A two-helix minibinder against endonuclease NucS

The starting design was a 65-residue minibinder that laid two helices across endonuclease NucS from Bacillota.

Target sequence: MQQIIDVLKTLRINPINEEFDLQAEIEKLLIAAGITHERECYLGRGNRVDFLTSNDGIAIEVKKGKPNKMQAISQLRRYSEFDRVKGIILVIEKNMDIPKILNGKPCVSLGLNKLWGIAL

Starting binder sequence: GIKKIMKKIVYKIYYFLENSLDKLVFIIEQSGLLSQEQKDELFDIENGIEKGLLKKKKKAMKALN

Predicted complex (target, then binder):
Amino acid sequence: MQQIIDVLKTLRINPINEEFDLQAEIEKLLIAAGITHERECYLGRGNRVDFLTSNDGIAIEVKKGKPNKMQAISQLRRYSEFDRVKGIILVIEKNMDIPKILNGKPCVSLGLNKLWGIAL
Amino acid sequence: GIKKIMKKIVYKIYYFLENSLDKLVFIIEQSGLLSQEQKDELFDIENGIEKGLLKKKKKAMKALN
């Protein structure tokens, strides 16, 4: 999980100037790091996650704009109920305080504004 | 340029639609009116709508290149 976090921290998209598809940029980083994954992975029961890494089962969910906090946590909790999901990374424009563990699985929020937002 | 501004607008529209759909589904889910089977059907409907929105977003972005 830490390897994937470190790769995602190299993301260089300005959250204010959204000229790029954030999911496409994340996919480029995963490919460049040799991290095998599924895009738009259907977990079951109507749940689909933006990325699931093949080797270690890390779900990566991307949220932009003004997502509702309670909705986002509920969605991540549903993901955590699937055996295929071993950990969760939320990539989000403005950092969101989420539980560090959901259903016994590690959860990390990566706020894009913390990476570059102060400098811009 | 104009294409840069239009791309930004397209992204903002689709992120707004995605977040609004997520919020609406969450409100319905939290109502207490649905069985678990009905919740699963609601999530399947949401998934289908999101796949359609993703396709239209990709088409709109391609047209702006």

Along the binder's first helix, K4 and Y11 rested against target E19, with Y11 also covering target F20 and D21. Y15 and N19 met target K64, and F26 lay against a target helix. D22 and E29 formed salt bridges with target K63 and R78, respectively. The second helix presented D40, F43, D44, N47, E50 and L54 to the target stretch from E40 to R48.

All structures were computed, and every change in binding was a model's prediction rather than a measurement. Each candidate was made from, and compared with, the best design up to that point, called the parent sequence. Residues belong to the binder unless marked as the target's.

1. The first candidate combined Y15F, E29F, F43Y and E50M, and its predicted affinity was lower. In the parent, E29 and E50 had paired with target R78 and R48, while Y15 lay against target K64 and F43 against target G46 and R78. The candidate could not be placed reliably on the target. Trading two salt-bridging acids for hydrophobic side chains was a plausible cause, though the aromatic swaps may also have mattered.

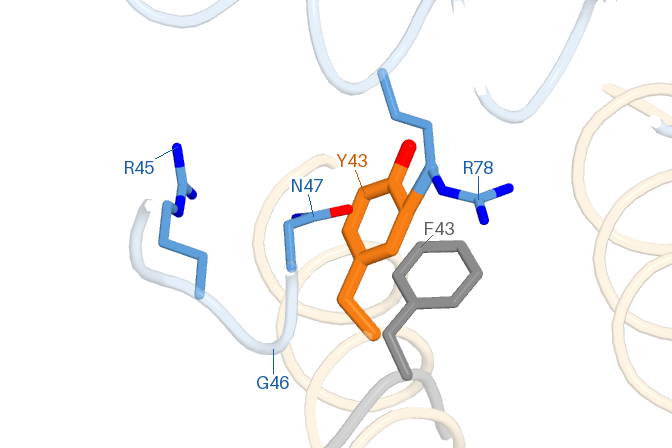
F43Y is shown beside target R45, G46, N47 and R78, with the old side chain gray, the new one orange and the target's residues blue. These views use one predicted model apiece and draw its polar contacts as dashes; only those that persist from model to model count as bonds in the text.

2. D44E, in the second helix, brought a large predicted gain. The aspartate had made hydrogen bonds to target Y42 and to the backbone of target G46. Glutamate kept both and also packed against target Y42, R45 and G46. Its extra methylene group probably let the same acidic group reach its partners while fitting more closely along the loop. This candidate became the parent sequence.

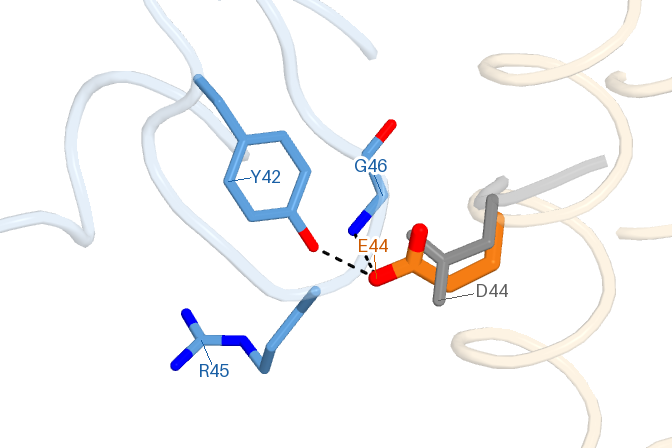
D44E is shown with target Y42, R45 and G46.

3. With F26H and E44S together, predicted affinity was much lower. F26 had covered target M70, Q71 and S74, and E44 had bridged target Y42 and G46. No dependable binding arrangement emerged. Histidine is more polar than phenylalanine and serine is much shorter than glutamate, so each helix may have lost a foothold.

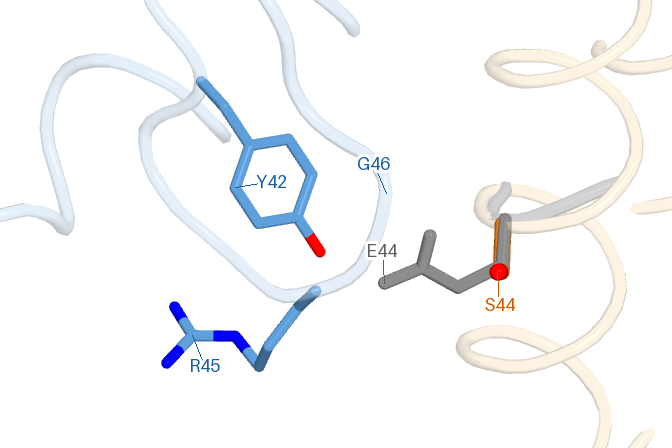
E44S is overlaid on the parent's pose near target Y42, R45 and G46.

4. K4H, N19S, F26T and K51Y produced a large predicted loss. K4 had touched target E19, N19 had hydrogen-bonded to the backbone of target K64, and F26 had leaned on the target helix, whereas K51 only grazed target R48. The new complex was too uncertain to interpret. Shortening the side chains at 19 and 26 could have removed useful contacts, but no single mutation could be blamed.

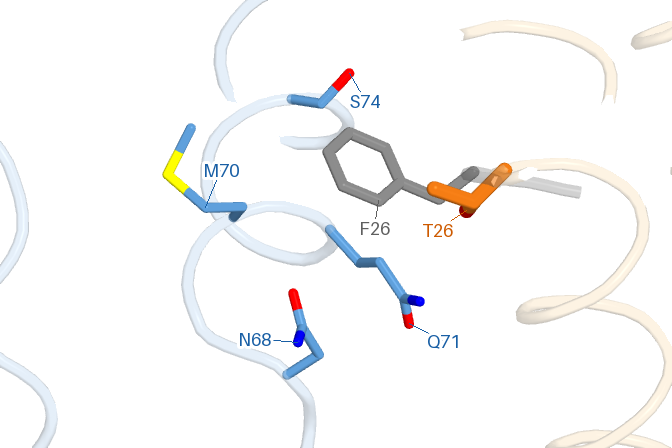
F26T is shown among target N68, M70, Q71 and S74.

5. A candidate carrying G1K, N19E, F26N and K57Q had far lower predicted affinity. G1 had no stable partner, and K57 only brushed target Q23. Glutamate at 19 lacked asparagine's hydrogen-bond donor, and asparagine at 26 offered no ring to target M70. Either might have hurt, but the model found no convincing placement, and the two peripheral mutations could not be ruled out.

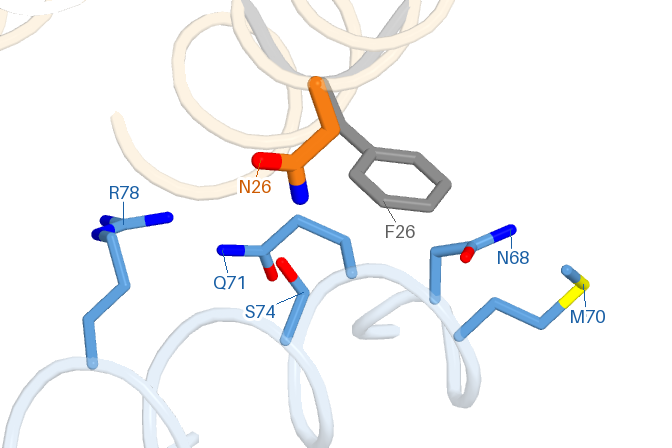
F26N is overlaid on the parent's pose beside target N68, M70, Q71, S74 and R78.

6. N19H alone lowered predicted affinity. Asparagine had bonded to the backbone of target K64 and rested against target P67, while histidine held no lasting contact. Elsewhere, D22 lost its salt bridge to target K63 and its contact with target Q71, and Y11 left target D21. The bulkier ring seemed to fit this loop poorly and unsettle the first helix's other contacts.

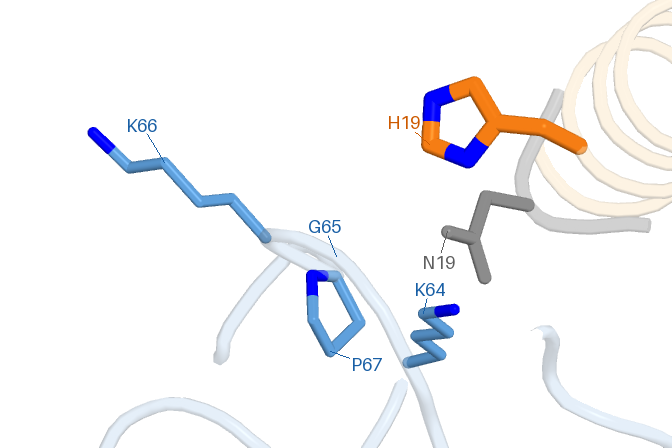
N19H is shown next to target K64, G65, K66 and P67.

7. Pairing E44H with K51R led to a predicted loss. Histidine still lay against target R45 and G46 but made neither of glutamate's hydrogen bonds. Arginine at 51, like the lysine before it, scarcely reached target R48. The missing bonds were the likelier explanation, suggesting that filling the space at 44 was not enough.

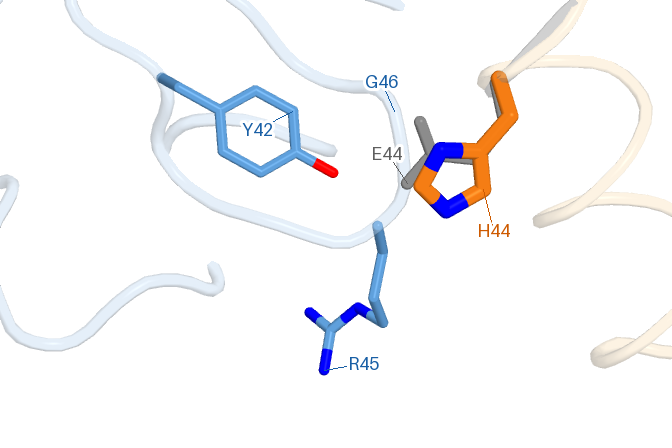
E44H is shown beside target Y42, R45 and G46.

8. For K51Q by itself, predicted affinity was lower. Glutamine settled against target R48, which lysine had only skimmed, and E29 gained a hydrogen bond to target S74. However, Y11 lost contact with target F20 and D21, and N19 lost its bond to the backbone of target K64. A closer fit on the second helix apparently came at a cost to the first.

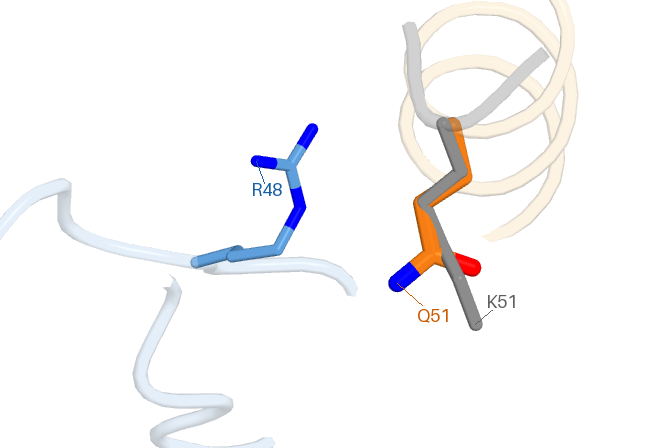
K51Q is shown with target R48.

9. N47D gave a predicted loss. Asparagine had touched target G46 and hydrogen-bonded to target R48. Aspartate kept the former contact and formed a salt bridge with the arginine, a sensible pairing locally. Yet the distant contacts shifted just as in the previous candidate, with E29 gaining a bond while Y11 and N19 lost contacts. Those losses may have outweighed the new charge pair.

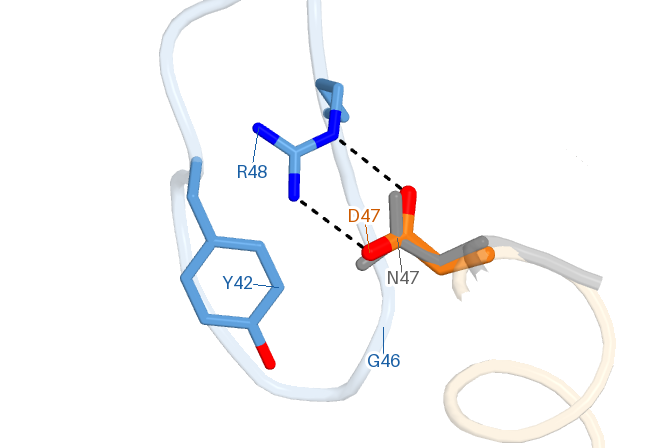
N47D is shown near target Y42, G46 and R48.

10. The single mutation K57Q caused a large predicted loss. The lysine had made only glancing contact with target Q23, yet the glutamine variant had no reliable docked position. The contacts did not explain this result. It did show why K57Q could not be dismissed as a bystander in candidate 5.

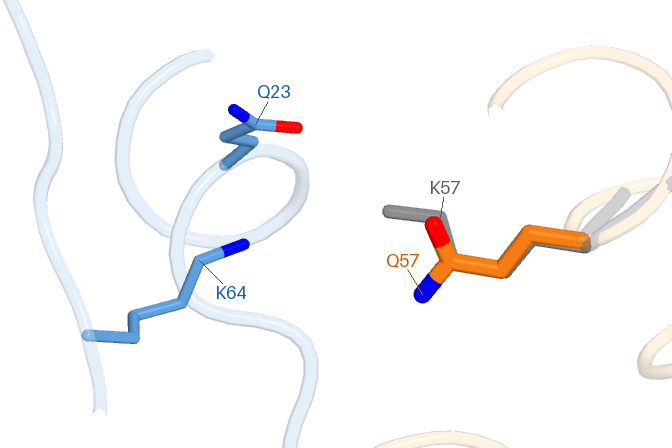
K57Q is overlaid on the parent's pose near target Q23 and K64.

11. K23L, F26Y, N47D and M61I together raised predicted affinity. Leucine at 23 packed against target N68, which lysine had hardly reached, and tyrosine at 26 preserved the ring's contacts with target M70, Q71 and S74. D47 formed a salt bridge with target R48 as E50 lost its own, and position 61 stayed off the interface. Y11 no longer touched target D21, E44 packed less against target Y42, and K51 now sat close to the like charge of target R48.

    Unlike N47D alone, this combination kept the N19 hydrogen bond, which may have helped, although the gain could not be assigned to one mutation. All four were carried into the new parent sequence.

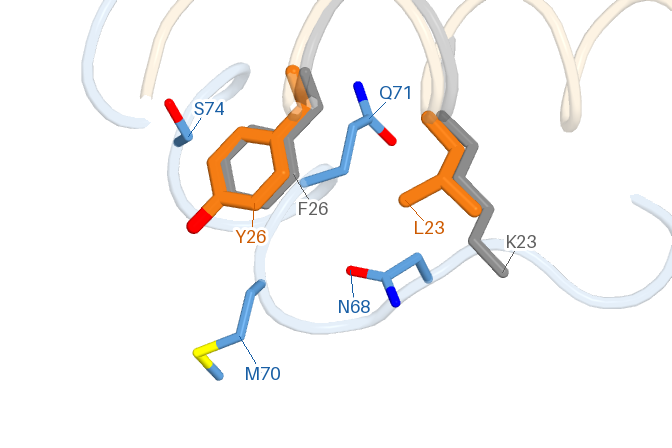
F26Y and K23L are shown with target N68, M70, Q71 and S74.

12. Combining K51Q with L54K yielded a predicted gain. Glutamine stayed against target R48 without placing a positive charge beside it. Lysine at 54 formed a salt bridge with target E40, which leucine by then only grazed, while D47 gave up its contact with target G46. Better charge matching was the likely reason. K51Q had been unfavorable in an earlier background, so either its setting now suited it or L54K carried the pair. Both entered the parent sequence.

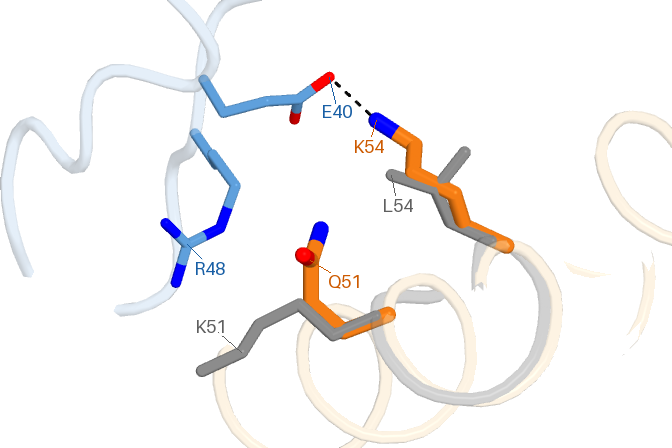
K51Q and L54K are shown with target E40 and R48.

13. With K4E, N19R, D22H and D47G, predicted affinity fell steeply. The mutations removed the acids that had paired with target K63 and R48, replaced the asparagine bonded to the target backbone, and put a negative charge where K4 had met target E19. Any of these could have contributed, and the modelled complex was too doubtful to distinguish among them.

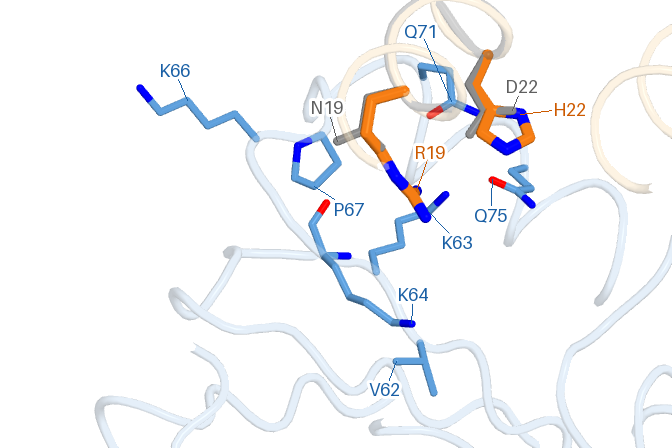
N19R and D22H are overlaid on the parent's pose among target V62, K63, K64, K66, P67, Q71 and Q75.

14. I13T left predicted affinity essentially unchanged. Neither isoleucine nor the smaller, more polar threonine made a persistent target contact from this first-helix position, which probably explained the tolerance. The mutation was not carried forward.

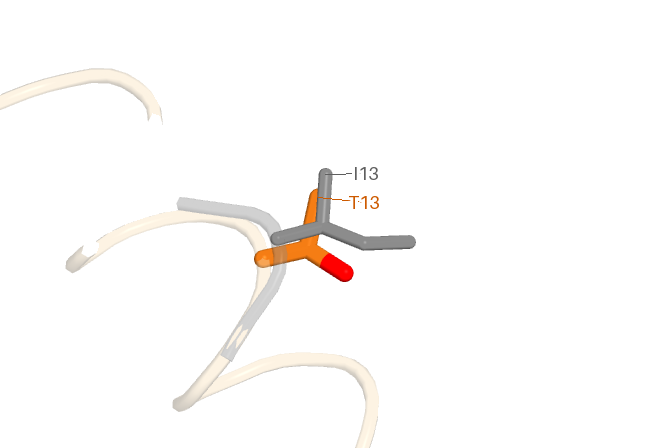
I13T is shown with no target residue close enough to be drawn.

15. E29K resulted in a large predicted loss. Glutamate had formed a salt bridge with target R78, and after the charge reversal the binder could no longer be positioned with confidence. Lysine presumably turned an attraction into a repulsion. As a lone mutation, it gave the clearest evidence that position 29 mattered.

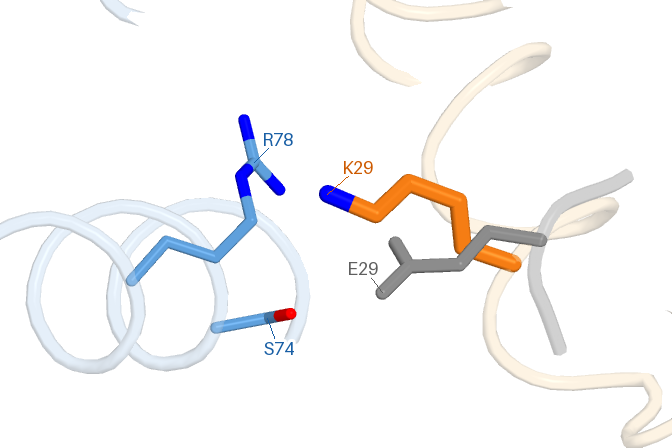
E29K is overlaid on the parent's pose beside target S74 and R78.

16. The pair Y26T and F43Y had much lower predicted affinity. Threonine still touched target M70 and Q71 but no longer reached target S74, while tyrosine at 43 kept phenylalanine's contacts with target G46 and R78. K4 lost target E19, and new contacts from E29 to target S74 and from Q30 to target M70 did not compensate. Losing the ring at 26 seemed the likelier cause, though a cost from the added hydroxyl at 43 remained possible.

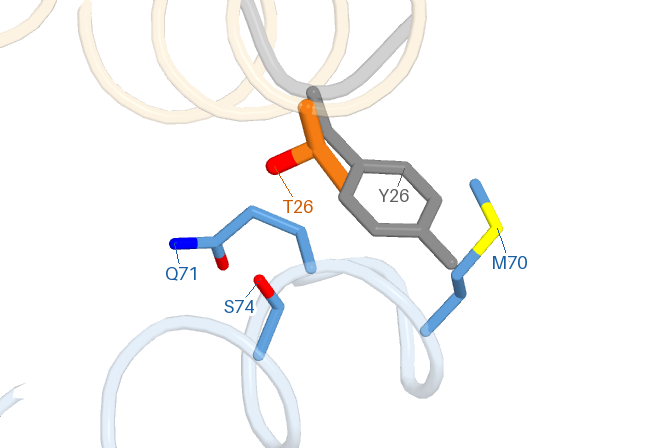
Y26T is shown against target M70, Q71 and S74.

17. E29L with D47G gave a large predicted loss. The two acids had paired with target R78 and R48, and without them no trustworthy arrangement was found. Neither leucine nor glycine could supply the missing charge, and glycine may also have made the second helix less stable.

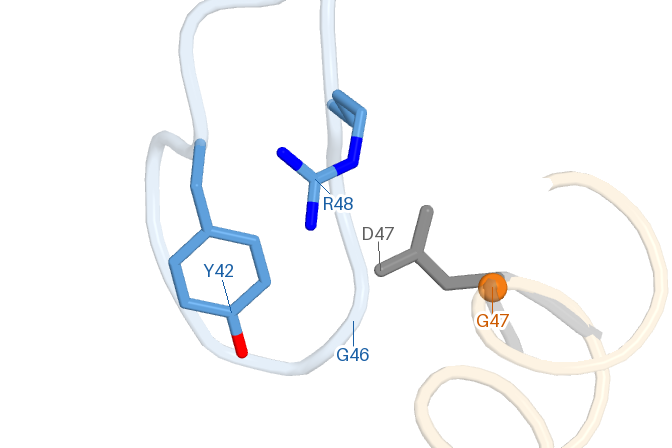
D47G is overlaid on the parent's pose near target Y42, G46 and R48.

The best design overall was candidate 12, which carried K23L, F26Y, D44E, N47D, K51Q, L54K and M61I. Its interface was modelled with confidence, and its predicted affinity was far higher than that of the starting design.

Final binder sequence: GIKKIMKKIVYKIYYFLENSLDLLVYIIEQSGLLSQEQKDELFEIEDGIEQGLKKKKKKAIKALN

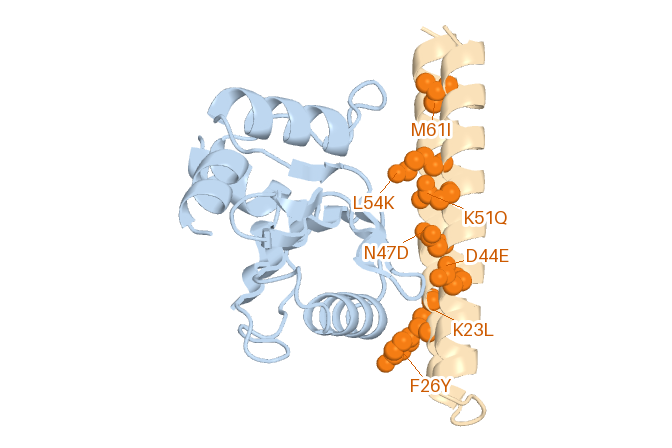
The whole final complex is shown with the target pale blue, the binder pale orange and the side chains that differ from the start as orange spheres.

The predictions favored a binder that met this target's basic residues with acids: D22 for target K63, E29 for target R78 and, in the company of other mutations, D47 for target R48. The clearest single preference was glutamate at 44, long enough to lie along the target loop while bonding to target Y42 and G46. The favored designs also kept asparagine at 19 for the backbone of target K64, phenylalanine or tyrosine at 26 against the target helix, and aromatic contacts at 11, 15 and 43. Leucine at 23, a neutral glutamine at 51 and a lysine at 54 facing target E40 were supported only in combinations.

The predictions argued against reversing the charge at 29, stripping out salt-bridging acids, placing histidine at 19, and replacing K57 with glutamine despite its sparse contacts. Every candidate with histidine, threonine or asparagine at 26, or serine or histidine at 44, also showed a predicted loss, though always alongside other mutations. A new contact on one helix appeared worthwhile only when the other helix kept its hold.